The target is a (S)-ureidoglycine aminohydrolase cupin domain-containing protein from Mesangiospermae.

Target sequence (residues unprefixed): MASSTTESSSSSNLRIVVQKNPSESQLNELGIKSWPKWGCSPGKYQLKFDAQETCYLLRGKVKVYPKNSSDETVEFGAGDLVIIPKGLSCTWDVSVAVDKHYKFDSS

Starting antibody Fv (heavy H: and light L:, each numbered sequentially): VH: QVQLQQSGSELVRPGASVKLSCKASGYTSTGYYIHWVKQRPGQGLEWIGTISLNSGSPYYDEKFKNKATLTVDTSSSTAFMQLSSLTSEDSAVYFCTRGPHPYIVNETAIYWGQGTLVTVSA VL: QAVVTQESALTTSPGETVTLTCRSSTGAITESQIVNWVQEKPDHFFTGLIGDTTNRQPGVPARFSGSLIGHKAALTITGAQTEDESVYFCALLRAGRWVFGGGTKLTVL

Predicted starting complex, target first:
């Protein structure tokens, strides 16, 4: 247990984290049903994240192309809990319309 | 061309509620947000919150979450803001604006309504 | 709880270049933030000028440009005209919320 936090502080901290099929108890603990909703049709969108976003997709299929990170493309879709880091600039290539709950981390 | 037409001025008593409207025309409602902004005389601008014309999902600044209620009627492309428990601090001009999603950057156009004056008078 | 700060007033002359700035209390404004600039003319007539820090809105004259200078966002008017006399607000997007500056009153004499 007890690992160093320096490992997660590298210049590649702009990583998208995807958790597939989180438990219902985890979703209830997060309170996702009280979060605002967002959706979009299929298409390509350019996004900037000035704060960390946690979102849970009810519908969708997305391939993300980071612009200011060396990370490879990331895919996620319906049933995924996604954490998008503060400072990420990216393109979302949406192949199935997105419907998600989302919350920005104010810090 | 995009236009936002706001409802007329309101003169109301303290403790009452008022519902302001903002009708969008000249475009589809898909993917757009209506934002509400408060301007008191001689003061700057305060962002109240936003609502998706598509999903009807509102998002508020903490200062206003117990003062304002945002709703939409998608069929008429009309956004509404209800202000409750009015006090003199609520006397202001209220604007609706239309812009892209808060963090999607490849949508550019920002349009403002003409403003609605709300006067709270004893 | 960000506070966005602008010059309260600036004076310029027709033909001069003037730069208005926008600063955040929570840190530097960088390319990862979104800044909008709006103009208020008399009788509460608001017009969007700049979106996403640098993108001039449709119909806005080319003399208006947005940029980052140091740790601030900037609105530059190159060759100011008398009709540019207005109040200019910046708005900074912070975690899905817009925070407005106090506005800069620009006088063109």
């Amino acid at each position: 247990m007890a690992s160093s936090t320096t490992e997660s502080s590298s210049s590649s901290n702009l990583r998208i984290v995807v958790q597939k099929n989180p438990s219902e108890s985890q979703l209830n603990e997060l309170g996702i049903k009280s979060w605002p909703k967002w959706g979009c049709s299929p298409g390509k969108y350019q996004l900037k994240f000035d704060a960390q976003e946690t979102c849970y997709l009810l519908r969708g299929k997305v391939k993300v192309y980071p612009k200011n990170s060396s990370d490879e493309t990331v895919e996620f879709g319906a049933g995924d809990l996604v954490i998008i880091p503060k400072g990420l600039s990216c393109t979302w290539d949406v192949s199935v319309a997105v419907d998600k709950h989302y919350k920005f981390d104010s810090s | 061309q995009v236009q936002l037409q706001q409802s007329g001025s309101e003169l109301v008593r303290p403790g009452a509620s008022v519902k302001l409207s903002c009708k969008a025309s000249g475009y589809t409602s898909t993917g757009y947000y209506i934002h509400w902004v408060k301007q008191r005389p001689g003061q700057g601008l305060e962002w109240i919150g936003t609502i998706s014309l598509n999903s009807g999902s509102p998002y508020y600044d903490e200062k206003f979450k117990n003062k304002a209620t945002l709703t939409v009627d998608t069929s008429s492309s009309t956004a509404f803001m209800q202000l409750s428990s009015l006090t003199s601090e609520d006397s202001a001009v209220y604007f609706c604006t239309r812009g892209p999603h808060p963090y999607i950057v490849n949508e550019t156009a920002i349009y403002w309504g003409q403003g609605t004056l709300v006067t709270v008078s004893a | 709880q960000a506070v966005v700060t602008q010059e309260s007033a600036l004076t310029t002359s027709p033909g001069e270049t003037v730069t208005l700035t926008c600063r955040s209390s929570t840190g530097a404004i960088t390319e990862s933030q979104i800044v909008n600039w709006v103009q208020e003319k008399p009788d509460h007539f608001f017009t969007g000028l700049i979106g996403d820090t640098t993108n001039r809105q449709p119909g806005v004259p080319a003399r208006f440009s947005g940029s980052l200078i140091g740790h601030k966002a900037a609105l530059t008017i190159t060759g100011a005209q008398t009709e540019d006399e207005s109040v200019y607000f910046c708005a900074l997007l912070r975690a899905g919320r817009w925070v407005f500056g106090g506005g800069t009153k620009l006088t063109v004499l």

All structures and binding outcomes here are computed predictions, not measurements.

## Trial 1: Heavy-chain loops

What do H:P58W in CDR-H2 and H:I104R and H:N106I in CDR-H3 do together? The variant is predicted to bind worse, so the starting design remains the incumbent. H:P58 only grazed P36, but H:I104 rested on W38, Y45 and L47, and H:N106 on Y45 and Q46. The new pose is uncertain, though charged arginine plausibly suits that hydrophobic patch poorly.

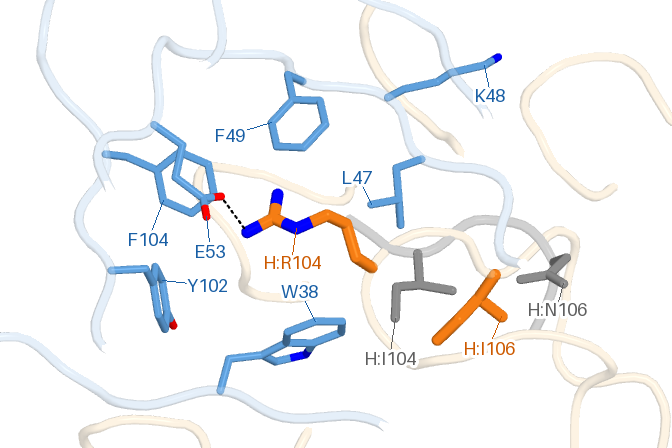
H:I104R and H:N106I near W38, L47 and F49, with old side chains gray, new ones orange and target residues blue. These views use one predicted model apiece and draw its polar contacts as dashes; some don't hold up in repeat predictions, and the text doesn't count them.

## Trial 2: Replacing tyrosines

How do H:Y33R, H:S55T and H:Y103T fare across the heavy-chain loops? They are far inferior by the score, with no reliable pose. H:Y33 lay against W38, while H:S55 made no lasting contact. H:Y103 packed against L47, F49, E53 and F104 and hydrogen-bonded to E53 and K100. Threonine is probably too short for that role, although its effect is not isolated.

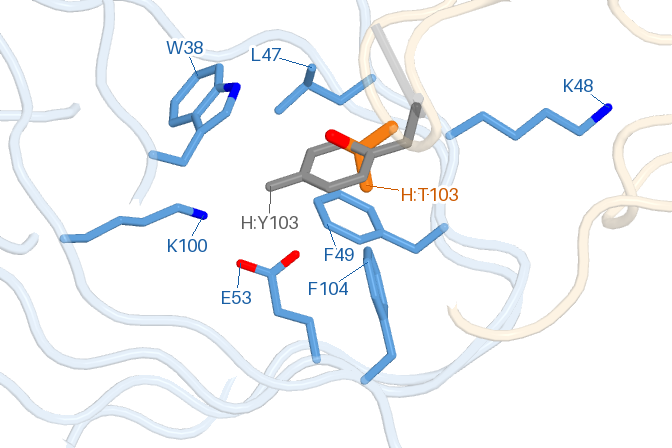
H:Y103T beside L47, F49, E53 and F104.

## Trial 3: Glutamates on both chains

What follows from H:Y103E, L:D52E and L:L93Y? Predicted binding is far worse, and the antibody cannot be placed with confidence. Glutamate at H:103 would bring negative charge toward hydrophobic residues and acidic E53. Lengthening L:D52 in CDR-L2 might also disturb its salt bridge with K48, whereas L:L93 in CDR-L3 only brushed D50.

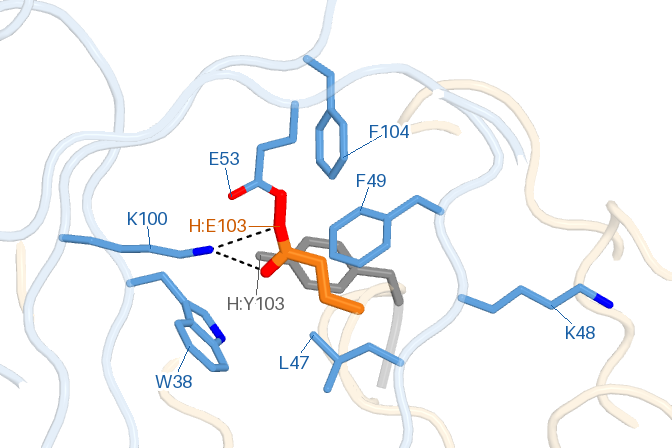
H:Y103E near F49, E53 and K100.

## Trial 4: An acid in CDR-H1

What does H:Y33E do alone? It is predicted to bind better and becomes the incumbent. The tyrosine packed against W38, while the glutamate only skims W38 and Y102. Meanwhile H:Y103 trades hydrogen bonds with E53 and K100 for one with D50, and adds packing on K48. These contacts do not clearly explain the gain, but a ring at H:33 appears dispensable.

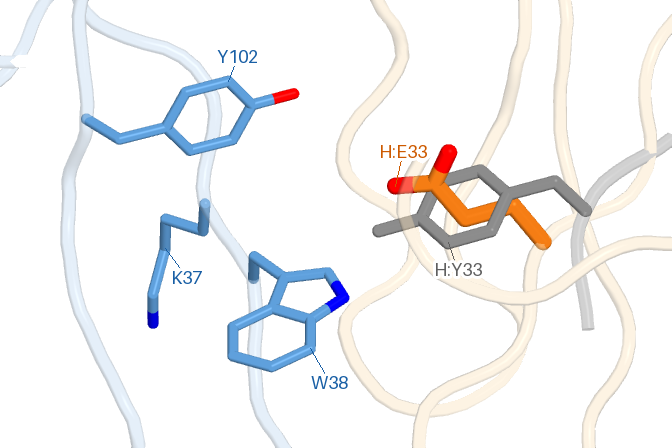
H:Y33E with K37, W38 and Y102.

## Trial 5: A longer amide

Does H:N106Q in CDR-H3 make a difference? It is level by the score and is not kept. Both amides lie against Y45 and Q46 and hydrogen-bond to the Q46 backbone. Glutamine also reaches the K44 backbone, and H:H101 gains packing on Y102, but H:I104 loses Y45, so the changes may cancel.

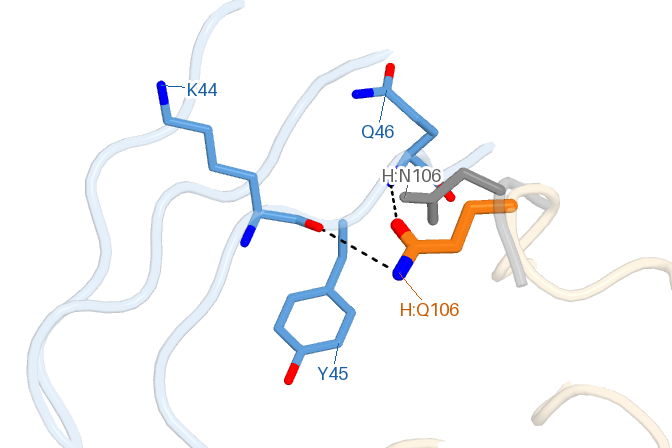
H:N106Q alongside K44, Y45 and Q46.

## Trial 6: More bulk in CDR-H3

How does the pair H:Y103W and H:V105I compare? It is predicted to bind worse than the incumbent. Isoleucine preserves valine's packing on Q46 and K48 and its backbone pairing with Q46. Tryptophan keeps the backbone bond to K48 and spreads onto W38, L47 and Y102, among others, but lacks the hydroxyl that bonded to D50. Wider contact need not mean better fit, though neither edit is tested alone.

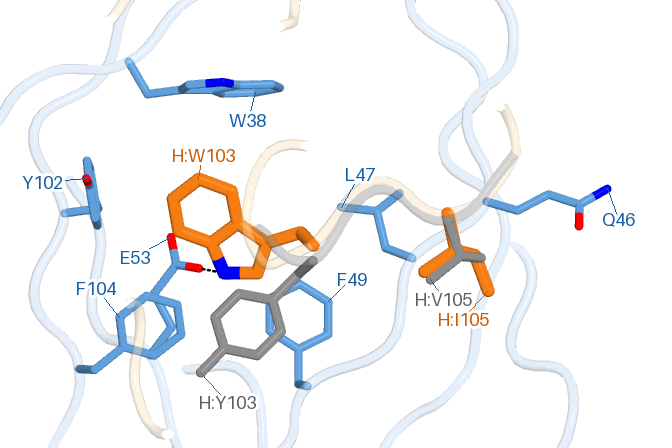
H:Y103W and H:V105I near W38, Q46, L47 and F49.

## Trial 7: Leucine and lysine

What happens with H:Y103L and, in CDR-L1, L:S32K? The score rates the pair far inferior, and no dependable pose emerges. L:S32 only grazed K48, F49, D50 and G87, whereas H:Y103 packed against K48, F49, D50 and F104. Leucine is hydrophobic but offers neither ring nor hydroxyl, making it the likelier cause.

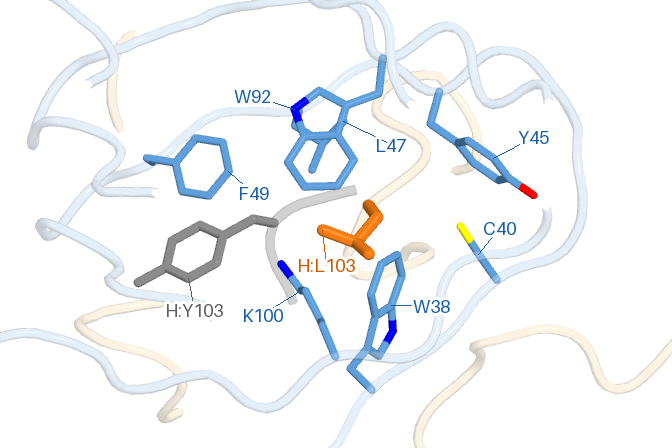
H:Y103L near W38, L47 and F49, with the variant laid onto the earlier design's pose.

## Trial 8: CDR-H2 and the light chain

How do H:N54F, L:S32E and L:A95D perform? The combination is predicted to bind worse. H:F54 exchanges a hydrogen bond to the G39 backbone for packing on C40, S41 and A97. L:E32 forms a salt bridge with K86 and hydrogen-bonds to S107, but L:D95 loses alanine's backbone bond to D50, perhaps through charge repulsion. The pose shifts, which makes individual effects hard to separate.

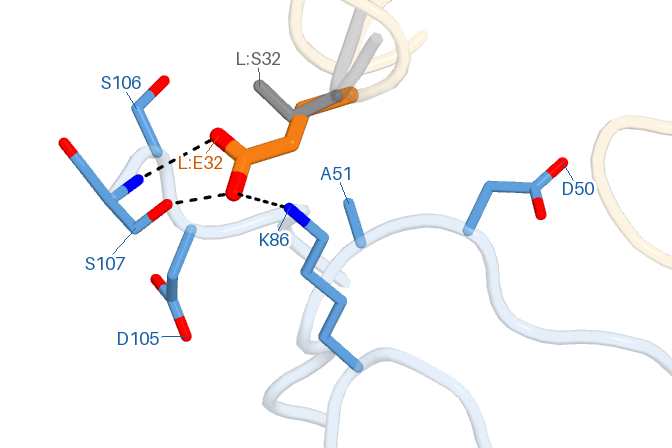
L:S32E near A51, K86 and S107, with the old binder laid onto the new pose.

## Trial 9: Exchanging polarity

What comes of H:I104N with L:E31L in CDR-L1? The result is inferior by the score. L:31 keeps its backbone hydrogen bond to K48. Asparagine at H:104, however, retains only L47, giving up W38 and Y45, and H:Y103 loses its bond to D50. Reduced hydrophobic coverage is the likely explanation.

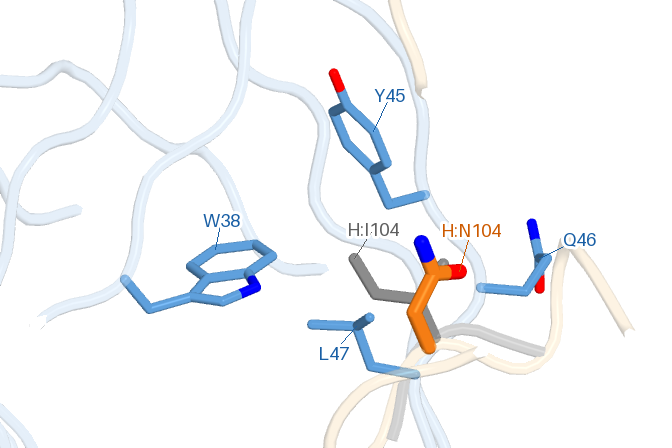
H:I104N beside W38, Y45 and L47.

## Trial 10: The CDR-H3 histidine

How does H:H101I fare alone? Predicted binding is worse. Both histidine and isoleucine lean on W38, so the contacts do not explain the drop. A flat, polar ring may suit this spot better than a branched aliphatic group.

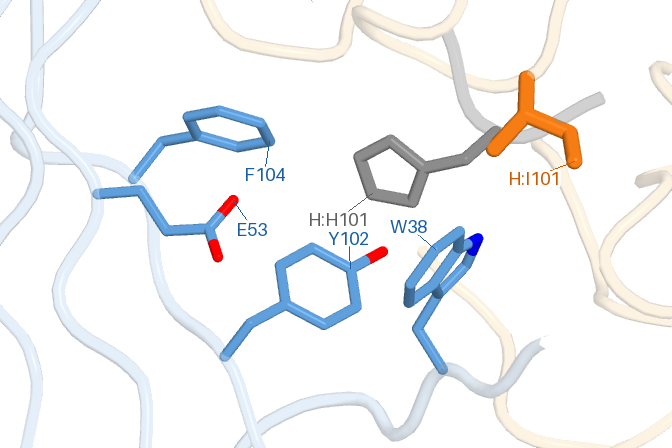
H:H101I near W38, Y102 and F104.

## Trial 11: Proline and leucine

What about H:Y59P in CDR-H2 together with H:Y103L? This variant is predicted to bind far worse, and its placement is uncertain. Proline removes the aromatic ring that rested on P36 and restricts the backbone. H:Y103L also appeared in trial 7, which strengthens the suspicion that leucine cannot replace this tyrosine.

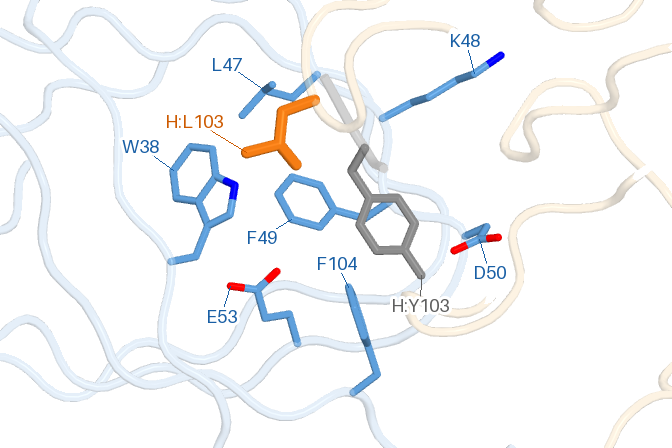
H:Y103L with L47, F49, D50 and F104.

## Trial 12: Proline in CDR-L3

Does L:L93P matter? Predicted binding is essentially unchanged, and the incumbent stays. Leucine and proline both make only glancing contact with D50. H:Y103 loses its K48 packing and D50 hydrogen bond without evident cost, suggesting that those contacts are optional.

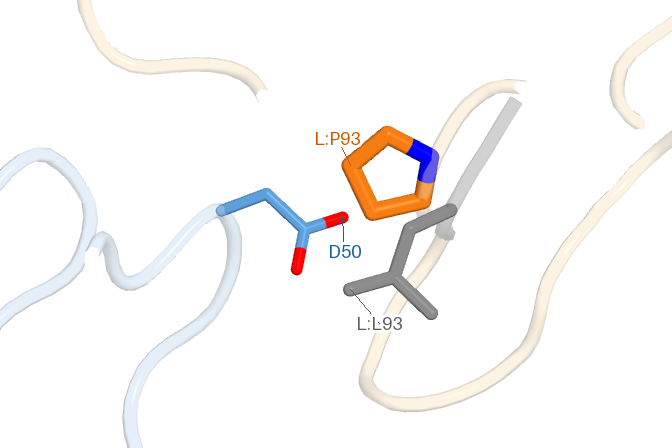
L:L93P next to D50.

## Trial 13: CDR-H3 and CDR-L2

Where do H:H101L, H:V105T and L:Q57N leave the design? It is far inferior by the score, without a trustworthy pose. L:Q57 had no stable target contact. Leucine replaces the histidine against W38, echoing trial 10, while threonine puts a hydroxyl where valine packed on Q46 and K48. Either heavy-chain edit could contribute.

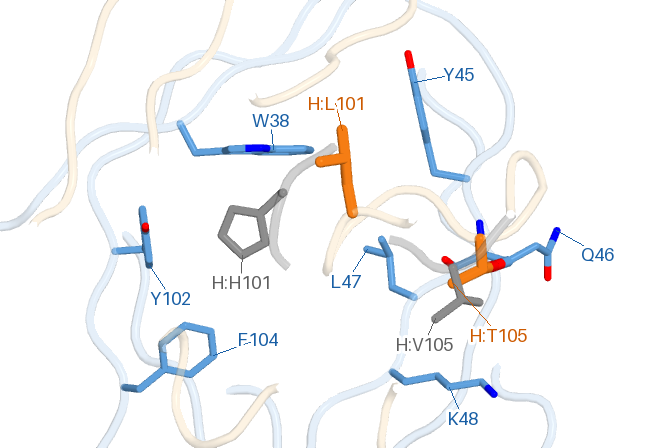
H:V105T and H:H101L near W38, Q46 and K48.

## Trial 14: Light-chain charge

What is the effect of L:Q33E, L:R94D and L:A95Q? The variant is predicted to bind far worse, and its pose is unresolved. L:Q33 and L:R94 both brushed D50, and the L:A95 backbone hydrogen-bonded to it. Adding acids while removing an arginine near this aspartate could cause repulsion.

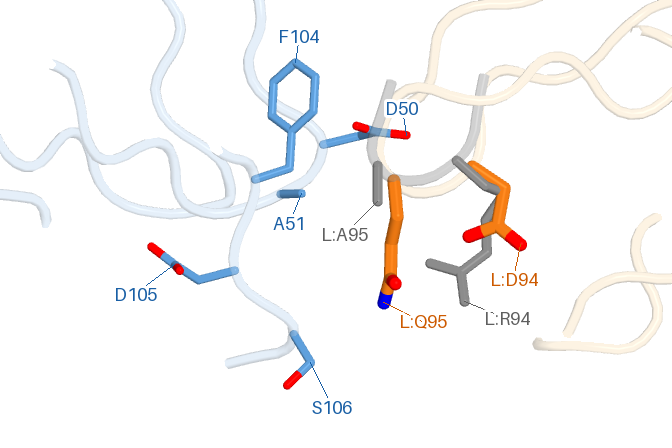
L:A95Q and L:R94D near D50, A51 and D105.

## Trial 15: An acid in CDR-H2

How does H:Y59E compare? By the score, it is inferior. Glutamate still touches P36 and adds a hydrogen bond to Y102, while H:S55 gains packing on K37. Aromatic rings pack well against proline, so the new bond may not repay the loss of tyrosine's flat face.

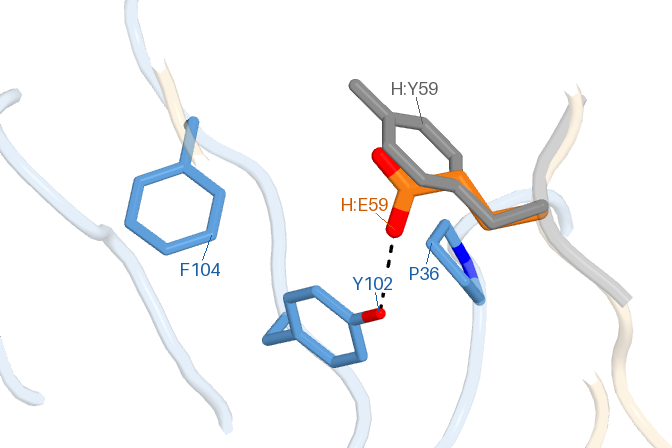
H:Y59E with P36, Y102 and F104.

## Trial 16: Serine and proline

What do H:S52N in CDR-H2 and H:P102L in CDR-H3 bring? Together they are predicted to bind far better, and both join the incumbent. Neither old residue held a steady contact. H:N52 now packs against W38 and G39 and hydrogen-bonds to the G39 backbone, while H:L102 meets Y102.

H:E33 also gains a hydrogen bond to W38, and H:N54 settles against G39 and C40, although H:H101 leaves W38 and H:Y103 loses its K48 packing and D50 bond. Filling unused space around W38 probably helps, but the credit cannot be divided.

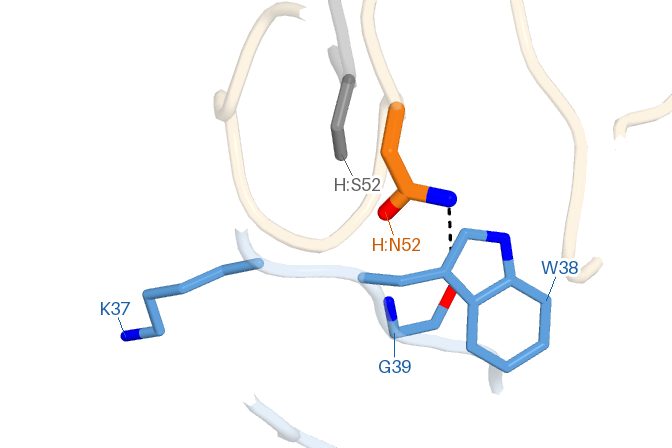
H:S52N beside K37, W38 and G39.

## Trial 17: Phenylalanines and a shorter amide

How do H:S29F, H:N54F and L:Q33N fare? They are superior by the score and are all kept. H:29 in CDR-H1 makes no steady contact before or after. H:F54 extends asparagine's packing on G39 and C40 to S41 and A97, and L:33 goes from grazing K48 and D50 to a backbone hydrogen bond with K48. Either gain could matter. H:N54F had different partners and a different background in trial 8, showing why a combination cannot settle the value of one edit.

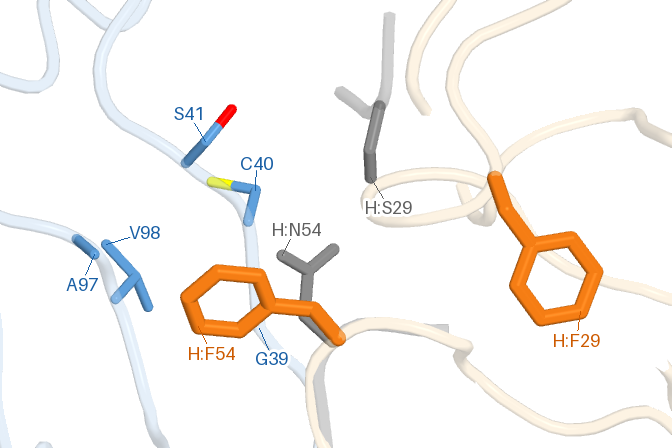
H:N54F and H:S29F, with G39, C40, S41 and A97.

## What the target wants

The best design carries H:S29F, H:Y33E, H:S52N, H:N54F, H:P102L and L:Q33N. It has a confidently modelled interface and is predicted to bind far better than the start.

Final sequence: VH: QVQLQQSGSELVRPGASVKLSCKASGYTFTGYEIHWVKQRPGQGLEWIGTINLFSGSPYYDEKFKNKATLTVDTSSSTAFMQLSSLTSEDSAVYFCTRGPHLYIVNETAIYWGQGTLVTVSA VL: QAVVTQESALTTSPGETVTLTCRSSTGAITESNIVNWVQEKPDHFFTGLIGDTTNRQPGVPARFSGSLIGHKAALTITGAQTEDESVYFCALLRAGRWVFGGGTKLTVL

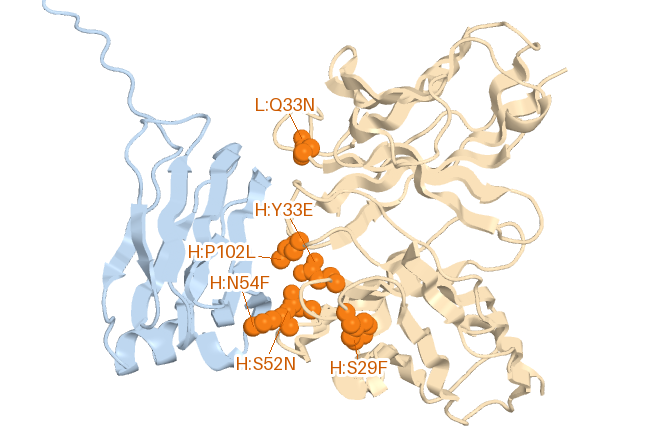
The final complex, with the target pale blue, the binder pale orange and side chains that differ from the start as orange spheres.

The predictions favor a CDR-H3 that pairs with the target strand, through backbone bonds from H:V105 to Q46 and H:Y103 to K48. Tyrosine is preferred at H:103, where in the final model it packs among W38, L47, F49 and F104 and again hydrogen-bonds to E53 and K100. Hydrophobic H:I104 covers W38, Y45 and L47, and either amide serves at H:106.

Around W38, the favored set is glutamate at H:33, asparagine at H:52, histidine at H:101 and leucine at H:102. Aromatic H:F54 covers G39 to S41, and H:Y59 rests on P36. On the light chain, acidic L:D52 complements K48, while the backbones of L:E31 and L:N33 bond to K48 and that of L:A95 to D50.

The predictions disfavor H:H101I and H:Y59E, each tested alone. With less certainty, since the evidence comes from combinations, they argue against replacing H:Y103, making H:104 polar or charged, and adding acids near D50.